# Nanobody mutations against a Planctomycetaceae STAS domain-containing protein

Target, a STAS domain-containing protein from Planctomycetaceae: MKTAQETFDVYQSGELCVIGFGDRDPLDISVPDCQDELNRLIEKTGGKALAVDMTGLKLIASGMLGLLASLNRDGVRVMLFNPSEDILEVLDITNLNQLISTHTVEV

Starting nanobody, numbered sequentially along its chain: DVQLQASGGGSVQAGGSLRLSCVASQNIEDFIILGWYRQVPGSQRERVALIVDDDTSIAGSVEGRFTISRDNAKNSIYLQMNNLKPEDSAVYYCRAVGSREYWGQGTQVTVSS

Co-folded model of the target and the binder:
């Protein structure tokens, strides 16, 4: 059985999972596939928090942000690191900033 | 490459209305952010109204007076501007953001008191 993630890279797993999209264009990523892969990661690890590295990402679909926010309702704390101004705008207009925290750190 | 053509500006008396149009050269459903911005000479460009999927956001300074909408069949977004005030005078730019960012050429709105 293959356990590799097709839609994201895992940088750290455990109670805190850290992922990123690498060189992928998040606008080309299947949201249902990413949802399945994230659910498997969280179930396998028992993760309570998910950090998503957004460094260098210009934009991400609002449906993808909605997917990430849905994990919050399942008890997983979701954090985005280094989101672009456009990503912050999407979070604000869709009201997902109530469910997803954002952080800016030096890379 | 995507082109955005803005139109509908002009001169109007305070209290009047204008409708701005922005036509894209390709399907606007391909974009995540669609919106209108405005700029007065010497100032930074400011957000007026945005569409993100089914959600809209209107800047507080124009809330209740301006409405943003789109027509996917015509690849167009619109800004309906009612009860215009002299401080609304600016060049209005449409913007579309997906994999890349695109701006229209701008359309001048001038509101006299």
């Amino acid at each position: 059985m293959k356990t590799a993630q097709e839609t994201f890279d895992v940088y750290q797993s455990g109670e805190l999972c850290v992922i990123g999209f690498g060189d992928r264009d998040p606008l080309d990523i299947s949201v249902p596939d990413c949802q399945d892969e994230l659910n498997r990661l969280i179930e396998k690890t028992g993760g309570k928090a998910l950090a998503v590295d957004m460094t260098g990402l210009k934009l991400i679909a609002s449906g993808m942000l909605g997917l990430l926010a849905s994990l919050n309702r399942d008890g997983v704390r979701v954090m985005l690191f280094n989101p672009s101004e456009d990503i912050l705008e999407v979070l604000d207009i869709t009201n997902l900033n109530q469910l997803i925290s954002t952080h800016t750190v030096e890379v | 490459d995507v082109q955005l053509q803005a139109s509908g500006g002009g001169s109007v008396q305070a209290g009047g209305s204008l409708r701005l149009s922005c036509v894209a050269s390709q399907n606007i459903e391909d974009f995540i952010i669609l919106g209108w911005y405005r700029q007065v000479p010497g100032s930074q460009r400011e957000r007026v109204a945005l569409i993100v999927d089914d959600d809209t956001s209107i800047a507080g300074s124009v809330e209740g007076r301006f409405t943003i909408s789109r027509d996917n069949a015509k690849n167009s977004i619109y800004l309906q501007m009612n009860n215009l005030k002299p401080e609304d005078s600016a060049v209005y730019y449409c913007r579309a953001v997906g994999s890349r960012e695109y701006w229209g050429q701008g359309t001048q709105v001038t509101v006299s008191s």

Every structure here was computed, and every statement about binding is a prediction from a modelled interface, not a measurement.

## CDR2 and the hydrophobic core

With Asp55Lys in CDR2, the binder was predicted to bind the target better than the starting design did. The aspartate had only grazed target Ile93 and Thr94, whereas the lysine packed against both. Its longer hydrocarbon stem probably made a better cover for this largely nonpolar patch of helix than a short acidic side chain. The mutation was kept.

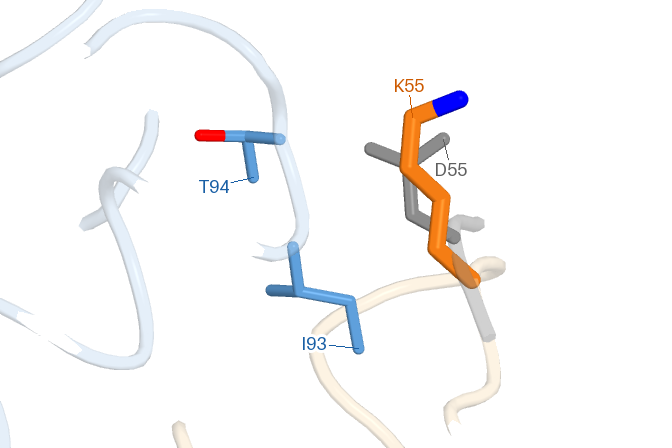
Asp55Lys beside target Ile93 and Thr94, with the old side chain in gray, the new one in orange and target residues in blue. Dashes in these pictures mark polar contacts in a single prediction; the text counts only contacts that most of the models share.

Ile33Asn + Arg95Asn, in CDR1 and CDR3, appeared to leave predicted affinity far below that of the best design so far. Binder Ile33 had packed against target Leu59, Asp86 and Val90, and binder Arg95 had formed a salt bridge with Asp86 while lying near the like-charged target Lys58. The variant could not be placed reliably on the target and was dropped. A hydrophobic side chain and a charge partner had gone together, so their shares of the loss could not be separated.

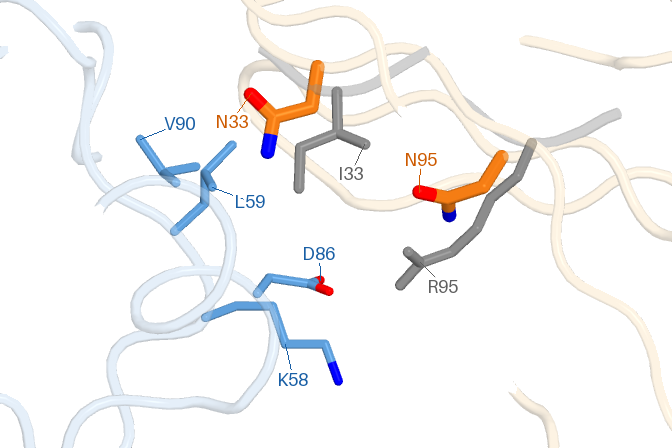
Ile33Asn + Arg95Asn with target Lys58, Leu59, Asp86 and Val90.

The computed affinity of the Val52Ala variant came out behind that of the best design so far. In CDR2, the valine had rested on target Val90 and Ile93, but alanine reached only Ile93. Removing two methyl groups probably left this hydrophobic site underfilled, and valine was retained.

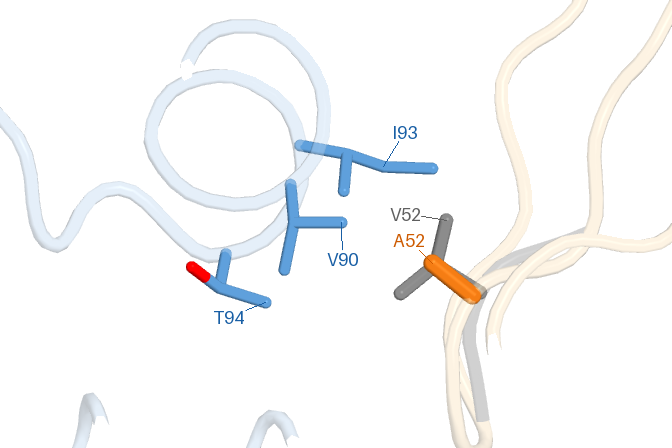
Val52Ala with target Val90, Ile93 and Thr94.

When Val52Leu + Ser99Ile was introduced, the binder was expected to bind far worse. Binder Val52 had packed on target Val90 and Ile93, while Ser99 in CDR3 had only brushed target Asp25 and Leu27. No dependable model of the new complex emerged. Leucine may have fitted the valine's site poorly, or isoleucine may have disturbed CDR3, and neither was kept.

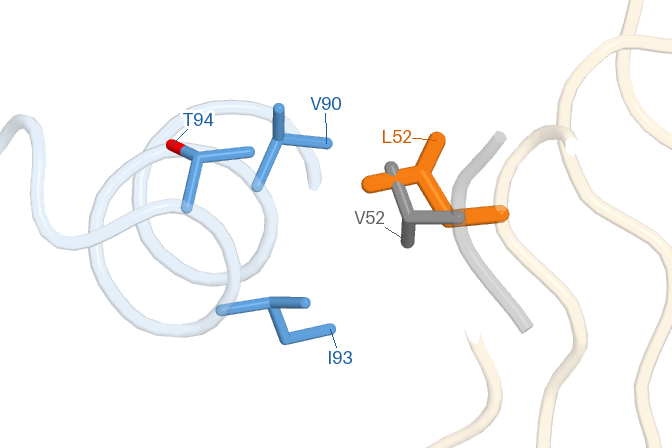
Val52Leu with target Val90, Ile93 and Thr94.

It seemed that Val97Ile, in CDR3, lowered predicted affinity. Both side chains packed against target Leu59, so the contacts did not explain the decline. The extra carbon found no new partner and may simply have crowded the site. The mutation was discarded.

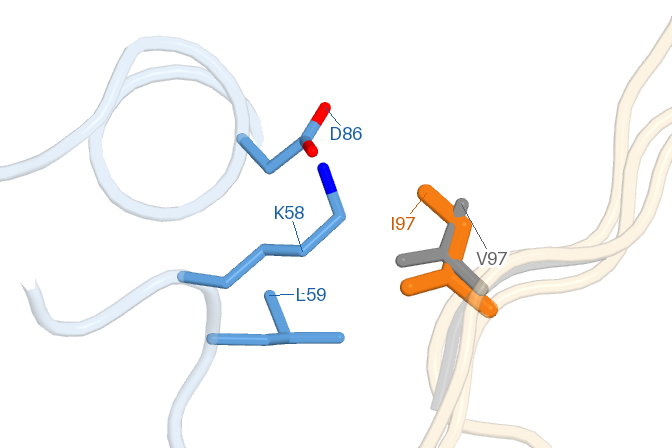
Val97Ile with target Lys58, Leu59 and Asp86.

Set against the best design so far, the Lys55Phe + Ser57Lys variant came out ahead in modelled affinity. Phenylalanine preserved the packing on target Ile93 and Thr94, now with a broad nonpolar ring. Binder Lys57 touched Ile93, as the serine had, and added salt bridges to target Glu89 and Asp92. The pair plausibly suited a helix that presents hydrophobic and acidic residues side by side, although neither mutation was tested alone. Both were carried forward.

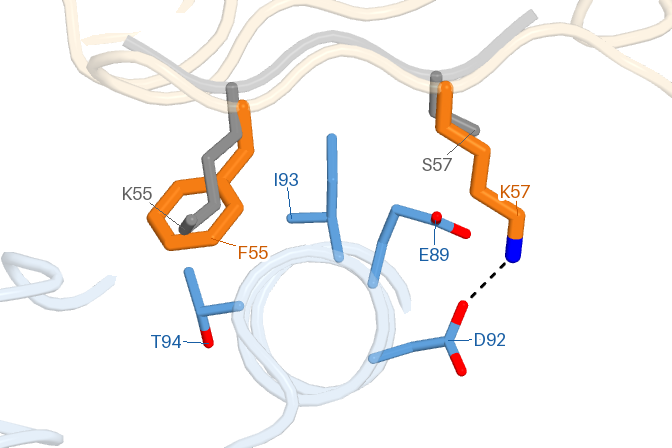
Lys55Phe + Ser57Lys with target Glu89, Asp92, Ile93 and Thr94.

## The CDRs along the Leu59 loop and its neighboring helices

With Ile33Lys, the binder was predicted to bind far worse than the best design so far. The lysine still touched target Asp86 and formed salt bridges with it and with target Glu89, but gave up the isoleucine's packing on Leu59 and Val90. Target Lys58 also came against binder Val97 and Glu101, and close to the like-charged binder Arg95. New ion pairs apparently could not repay the loss of hydrophobic contact here, and isoleucine stayed.

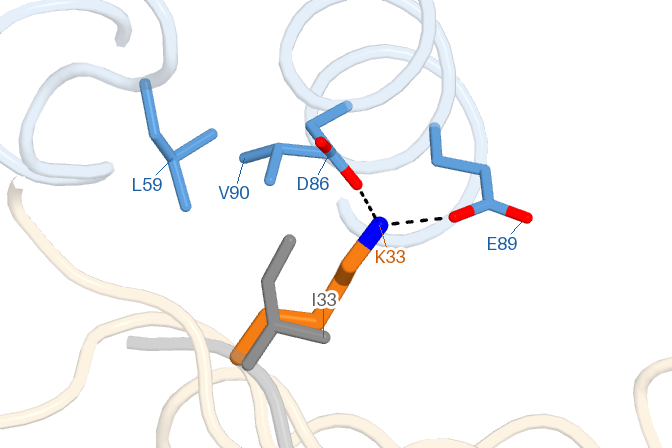
Ile33Lys with target Leu59, Asp86, Glu89 and Val90.

Val52Trp + Val97Asn appeared to reduce computed affinity sharply. The tryptophan kept target Val90, left Ile93, reached Ser62, Leu65 and Thr94, and hydrogen-bonded to the backbone of Ile60. The asparagine stayed on target Leu59 and added a hydrogen bond to Asp86. Binder Leu50 and Asp53 also gained contacts, but binder Ile32 lost target Ala61 and binder Ile33 lost target Val90. The bulky ring may have pushed CDR1 out of position, though the asparagine could have contributed. The pair was rejected.

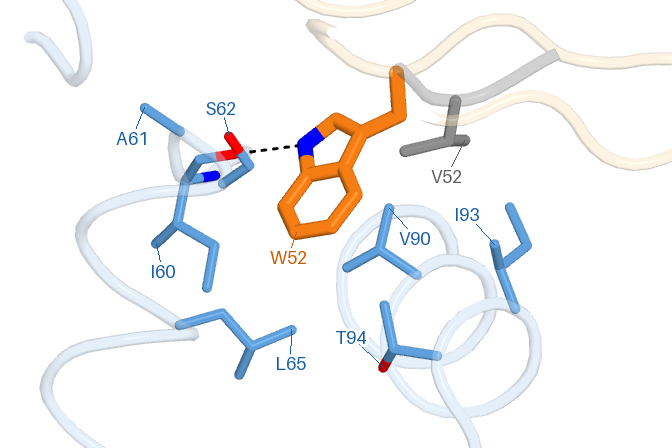
Val52Trp with target Ile60, Ala61, Ser62, Leu65, Val90, Ile93 and Thr94.

The predicted affinity of the Ser99Lys variant exceeded that of the best design so far. Where serine had scarcely reached target Asp25 and Leu27, lysine packed on Leu27 and formed a salt bridge with target Asp28. A nonpolar stem with a positive tip seemed well matched to these adjacent residues, and no existing packing had to be sacrificed. The mutation was adopted.

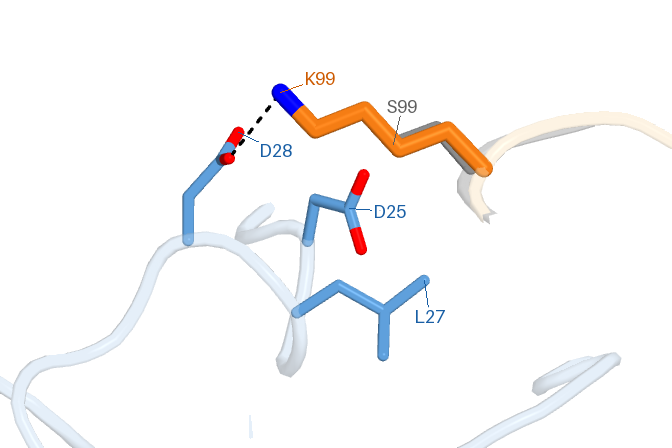
Ser99Lys with target Asp25, Leu27 and Asp28.

When Ile33Asn was made on its own, the binder was expected to bind worse. Asparagine remained against target Leu59 and hydrogen-bonded to the backbone of Asp86, but no longer packed on Asp86 or Val90. Binder Leu50 and Val97 picked up target Ile93 and Lys58, respectively, and binder Arg95 approached the like charge of Lys58. As with lysine, a polar group seemed a poor exchange for the contact with Val90, and it was not kept. This decline was milder than that of Ile33Asn + Arg95Asn, hinting that the arginine mattered too.

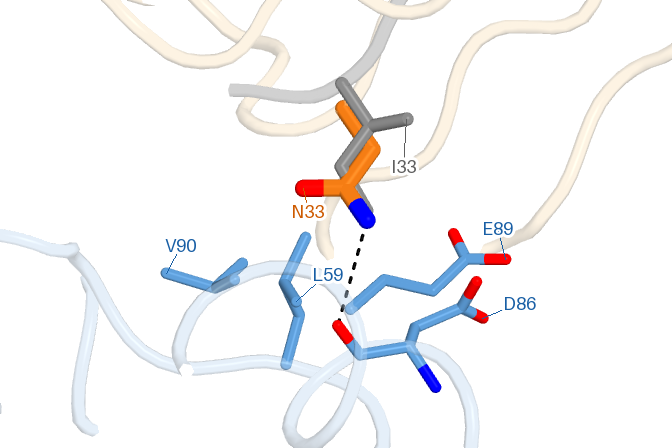
Ile33Asn with target Leu59, Asp86, Glu89 and Val90.

It seemed that Ile32Trp, in CDR1, left predicted affinity much lower. Isoleucine had packed on target Leu27, Leu59 and Ala61. Tryptophan kept only Ala61 and lay instead against Ser62, Leu65 and Val90, while the neighboring binder Ile33 lost its packing on target Leu59, Asp86 and Val90. Target Lys58 paired with binder Glu101 but also neared binder Arg95. The ring was probably too large to fit without shifting the binder, and the design was set aside.

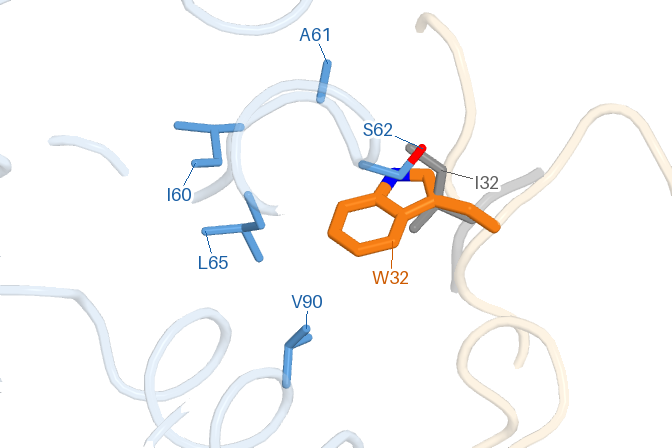
Ile32Trp with target Ile60, Ala61, Ser62, Leu65 and Val90, the old binder laid onto the new pose.

The Glu29Leu variant came out about even with the best design so far in computed affinity. Neither side chain at this CDR1 position made a lasting contact with the target, which probably explained why exchanging a charge for a hydrophobic group mattered so little. Glutamate was retained.

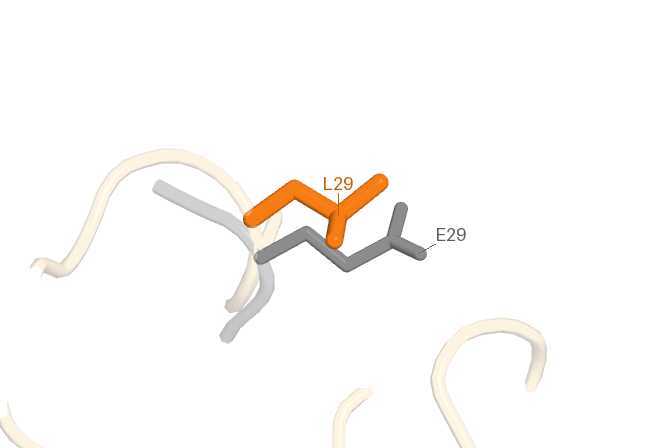
Glu29Leu, with no target residue near enough to be drawn.

With Ile32Val, the binder was predicted to bind about equally well. Valine kept the contact with target Leu59 but no longer reached Leu27 or Ala61, suggesting that those two contacts contributed little. The position thus tolerated a slightly smaller aliphatic residue far better than it had a large ring. With no clear gain, isoleucine remained.

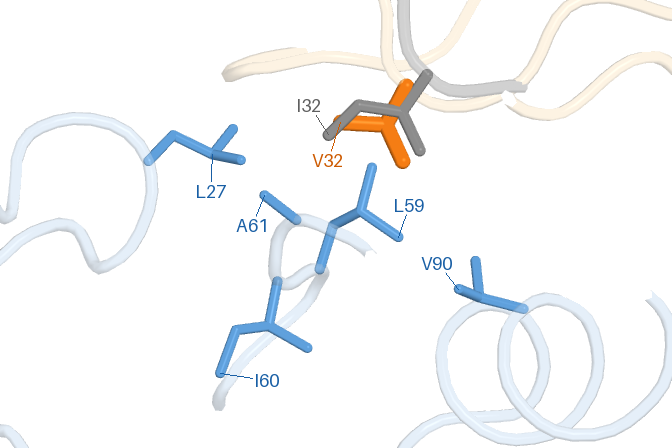
Ile32Val with target Leu27, Leu59, Ile60, Ala61 and Val90.

## CDR3 and the CDR2 contacts

Val97Ala + Arg100Gly appeared to raise predicted affinity above that of the best design so far. Alanine only skimmed target Leu59, on which valine had packed, and neither arginine nor glycine at binder position 100 engaged the target steadily. The contacts therefore did not account for the gain. Less bulk or greater backbone freedom may have let CDR3 settle more comfortably, but neither mutation could be credited alone. Both were carried forward.

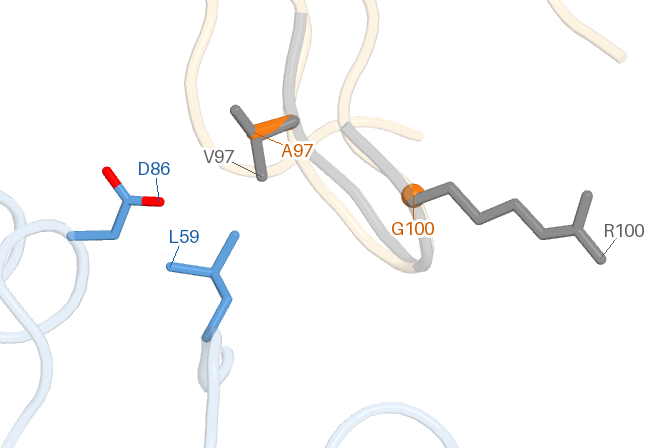
Val97Ala + Arg100Gly with target Leu59 and Asp86.

The modelled affinity of the Leu50Thr + Arg95Val variant fell far behind that of the best design so far. Binder Leu50, in CDR2, had packed against target Glu89, and binder Arg95 had paired with target Asp86. The variant yielded no trustworthy binding arrangement and was dropped. Valine cannot form a salt bridge and threonine offers less nonpolar surface than leucine, so either mutation could have been responsible.

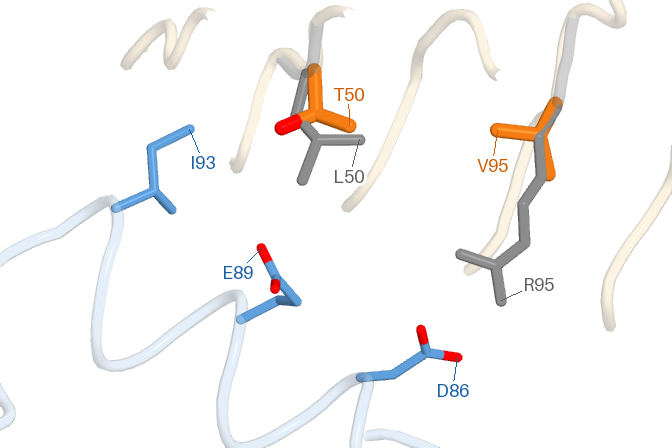
Leu50Thr + Arg95Val with target Asp86, Glu89 and Ile93, the variant laid onto the earlier design's pose.

If Val52Thr was made, binding was expected to be far worse. Threonine, like alanine earlier, kept target Ile93 and lost Val90. It has nearly the shape of valine but carries a hydroxyl in place of one methyl group, so the likely cost was a polar group in a hydrophobic site, where it would be poorly hydrated. Valine was again retained.

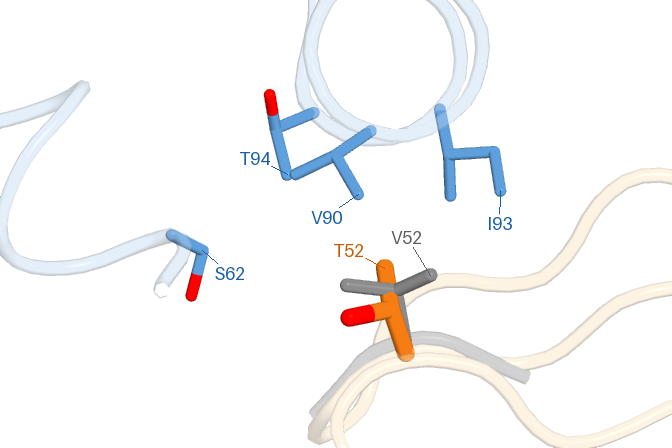
Val52Thr with target Ser62, Val90, Ile93 and Thr94.

Val52Pro + Phe55Leu seemed to leave computed affinity much lower. The original binder residues had together covered target Val90, Ile93 and Thr94, and the position of the variant on the target was too uncertain to assign contacts. Proline restricts the backbone and may have distorted CDR2, while leucine offers less surface than phenylalanine. The two effects could not be distinguished, and neither mutation was kept.

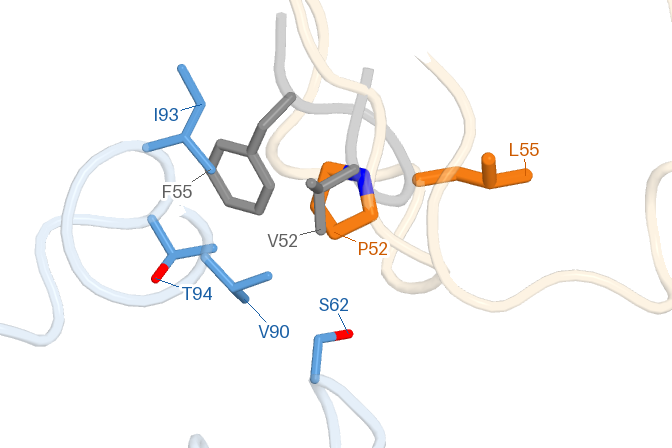
Val52Pro + Phe55Leu with target Ser62, Val90, Ile93 and Thr94.

Compared with the best design so far, the Val52Ile + Lys99Glu variant came out far behind in predicted affinity. Isoleucine held target Val90 and Ile93 and added Glu89, but binder Ile33 lost its own contact with Val90. Glutamate gave up the lysine's packing on target Leu27 and its salt bridge with Asp28, placing a negative charge near both Asp25 and Asp28. Repulsion was a likely cause, possibly compounded by crowding at binder position 52. The design was discarded.

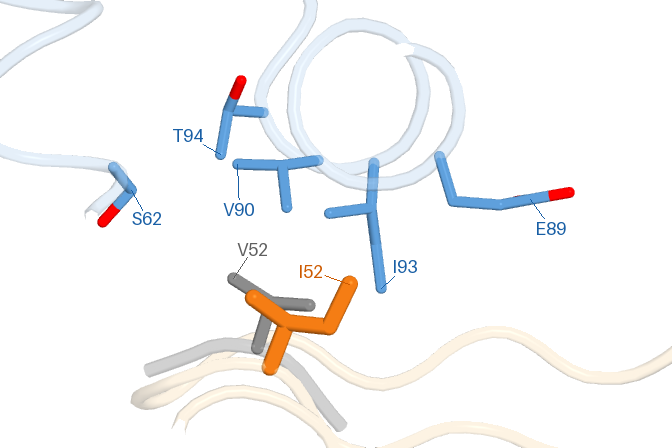
Val52Ile with target Ser62, Glu89, Val90, Ile93 and Thr94.

With Ala97Leu + Gly98Arg, the binder was predicted to bind far worse. Leucine packed on target Lys58, Leu59 and Asp86, whereas arginine, like the glycine it replaced, only brushed target Leu27 and Leu59. Binder Lys99 lost its packing on Leu27, and target Lys58 paired with binder Glu101 while approaching the like-charged binder Arg95. Added bulk or the loss of a flexible glycine may have reshaped CDR3, and the pair was not adopted.

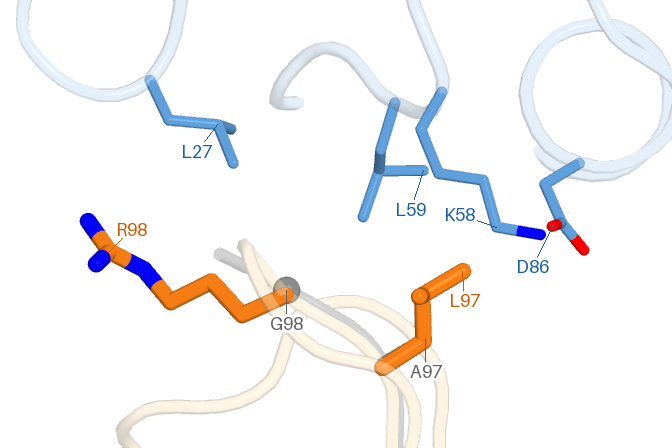
Ala97Leu + Gly98Arg with target Leu27, Lys58, Leu59 and Asp86.

## The complete interface

The best design overall differed from the start by Asp55Phe + Ser57Lys + Val97Ala + Ser99Lys + Arg100Gly. It was predicted to bind far better than the starting nanobody, and its interface was modelled with confidence.

Final sequence: DVQLQASGGGSVQAGGSLRLSCVASQNIEDFIILGWYRQVPGSQRERVALIVDDFTKIAGSVEGRFTISRDNAKNSIYLQMNNLKPEDSAVYYCRAAGKGEYWGQGTQVTVSS

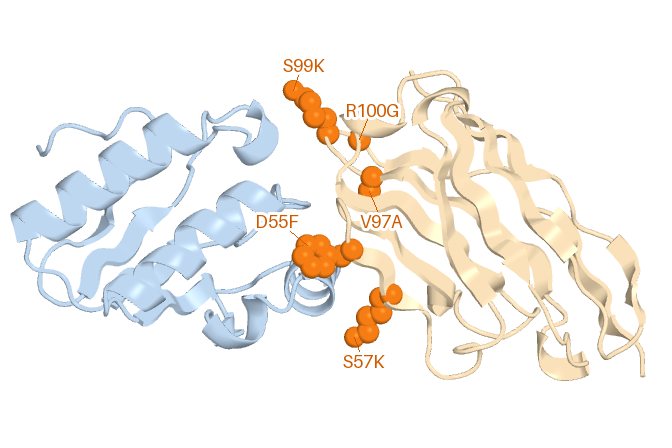
The whole final complex, with the target in pale blue, the binder in pale orange and the side chains that differ from the start as orange spheres.

The predictions favored a closely fitted hydrophobic center covering target Leu59, Val90 and Ile93. On the binder, this meant isoleucine at position 33, valine at 52, and isoleucine or valine at 32. Position 55, over target Ile93 and Thr94, suited a side chain with ample nonpolar surface, first lysine and finally phenylalanine.

Around that center, the predictions favored positive binder residues facing the target's acidic side chains. In the final model, Arg95 paired with target Asp86, Lys57 with Asp92 and Lys99 with Asp28, and both lysines also packed on a hydrophobic neighbor. Target Glu89 was held by framework Arg47 and by Leu50, and binder Asp53 hydrogen-bonded to target Ser62, although Arg47 and Asp53 were never varied. Small residues at binder positions 97 and 100 were favored as a pair.

The predictions argued against polar residues at binder positions 33 and 52, alanine at 52, tryptophan at 32 and added bulk at 97. Evidence from paired mutations, which was less direct, also argued against enlarging position 52, removing Arg95 or placing an acid at 99. Additional contacts were no guarantee of higher predicted affinity when they came at the expense of the existing hydrophobic fit.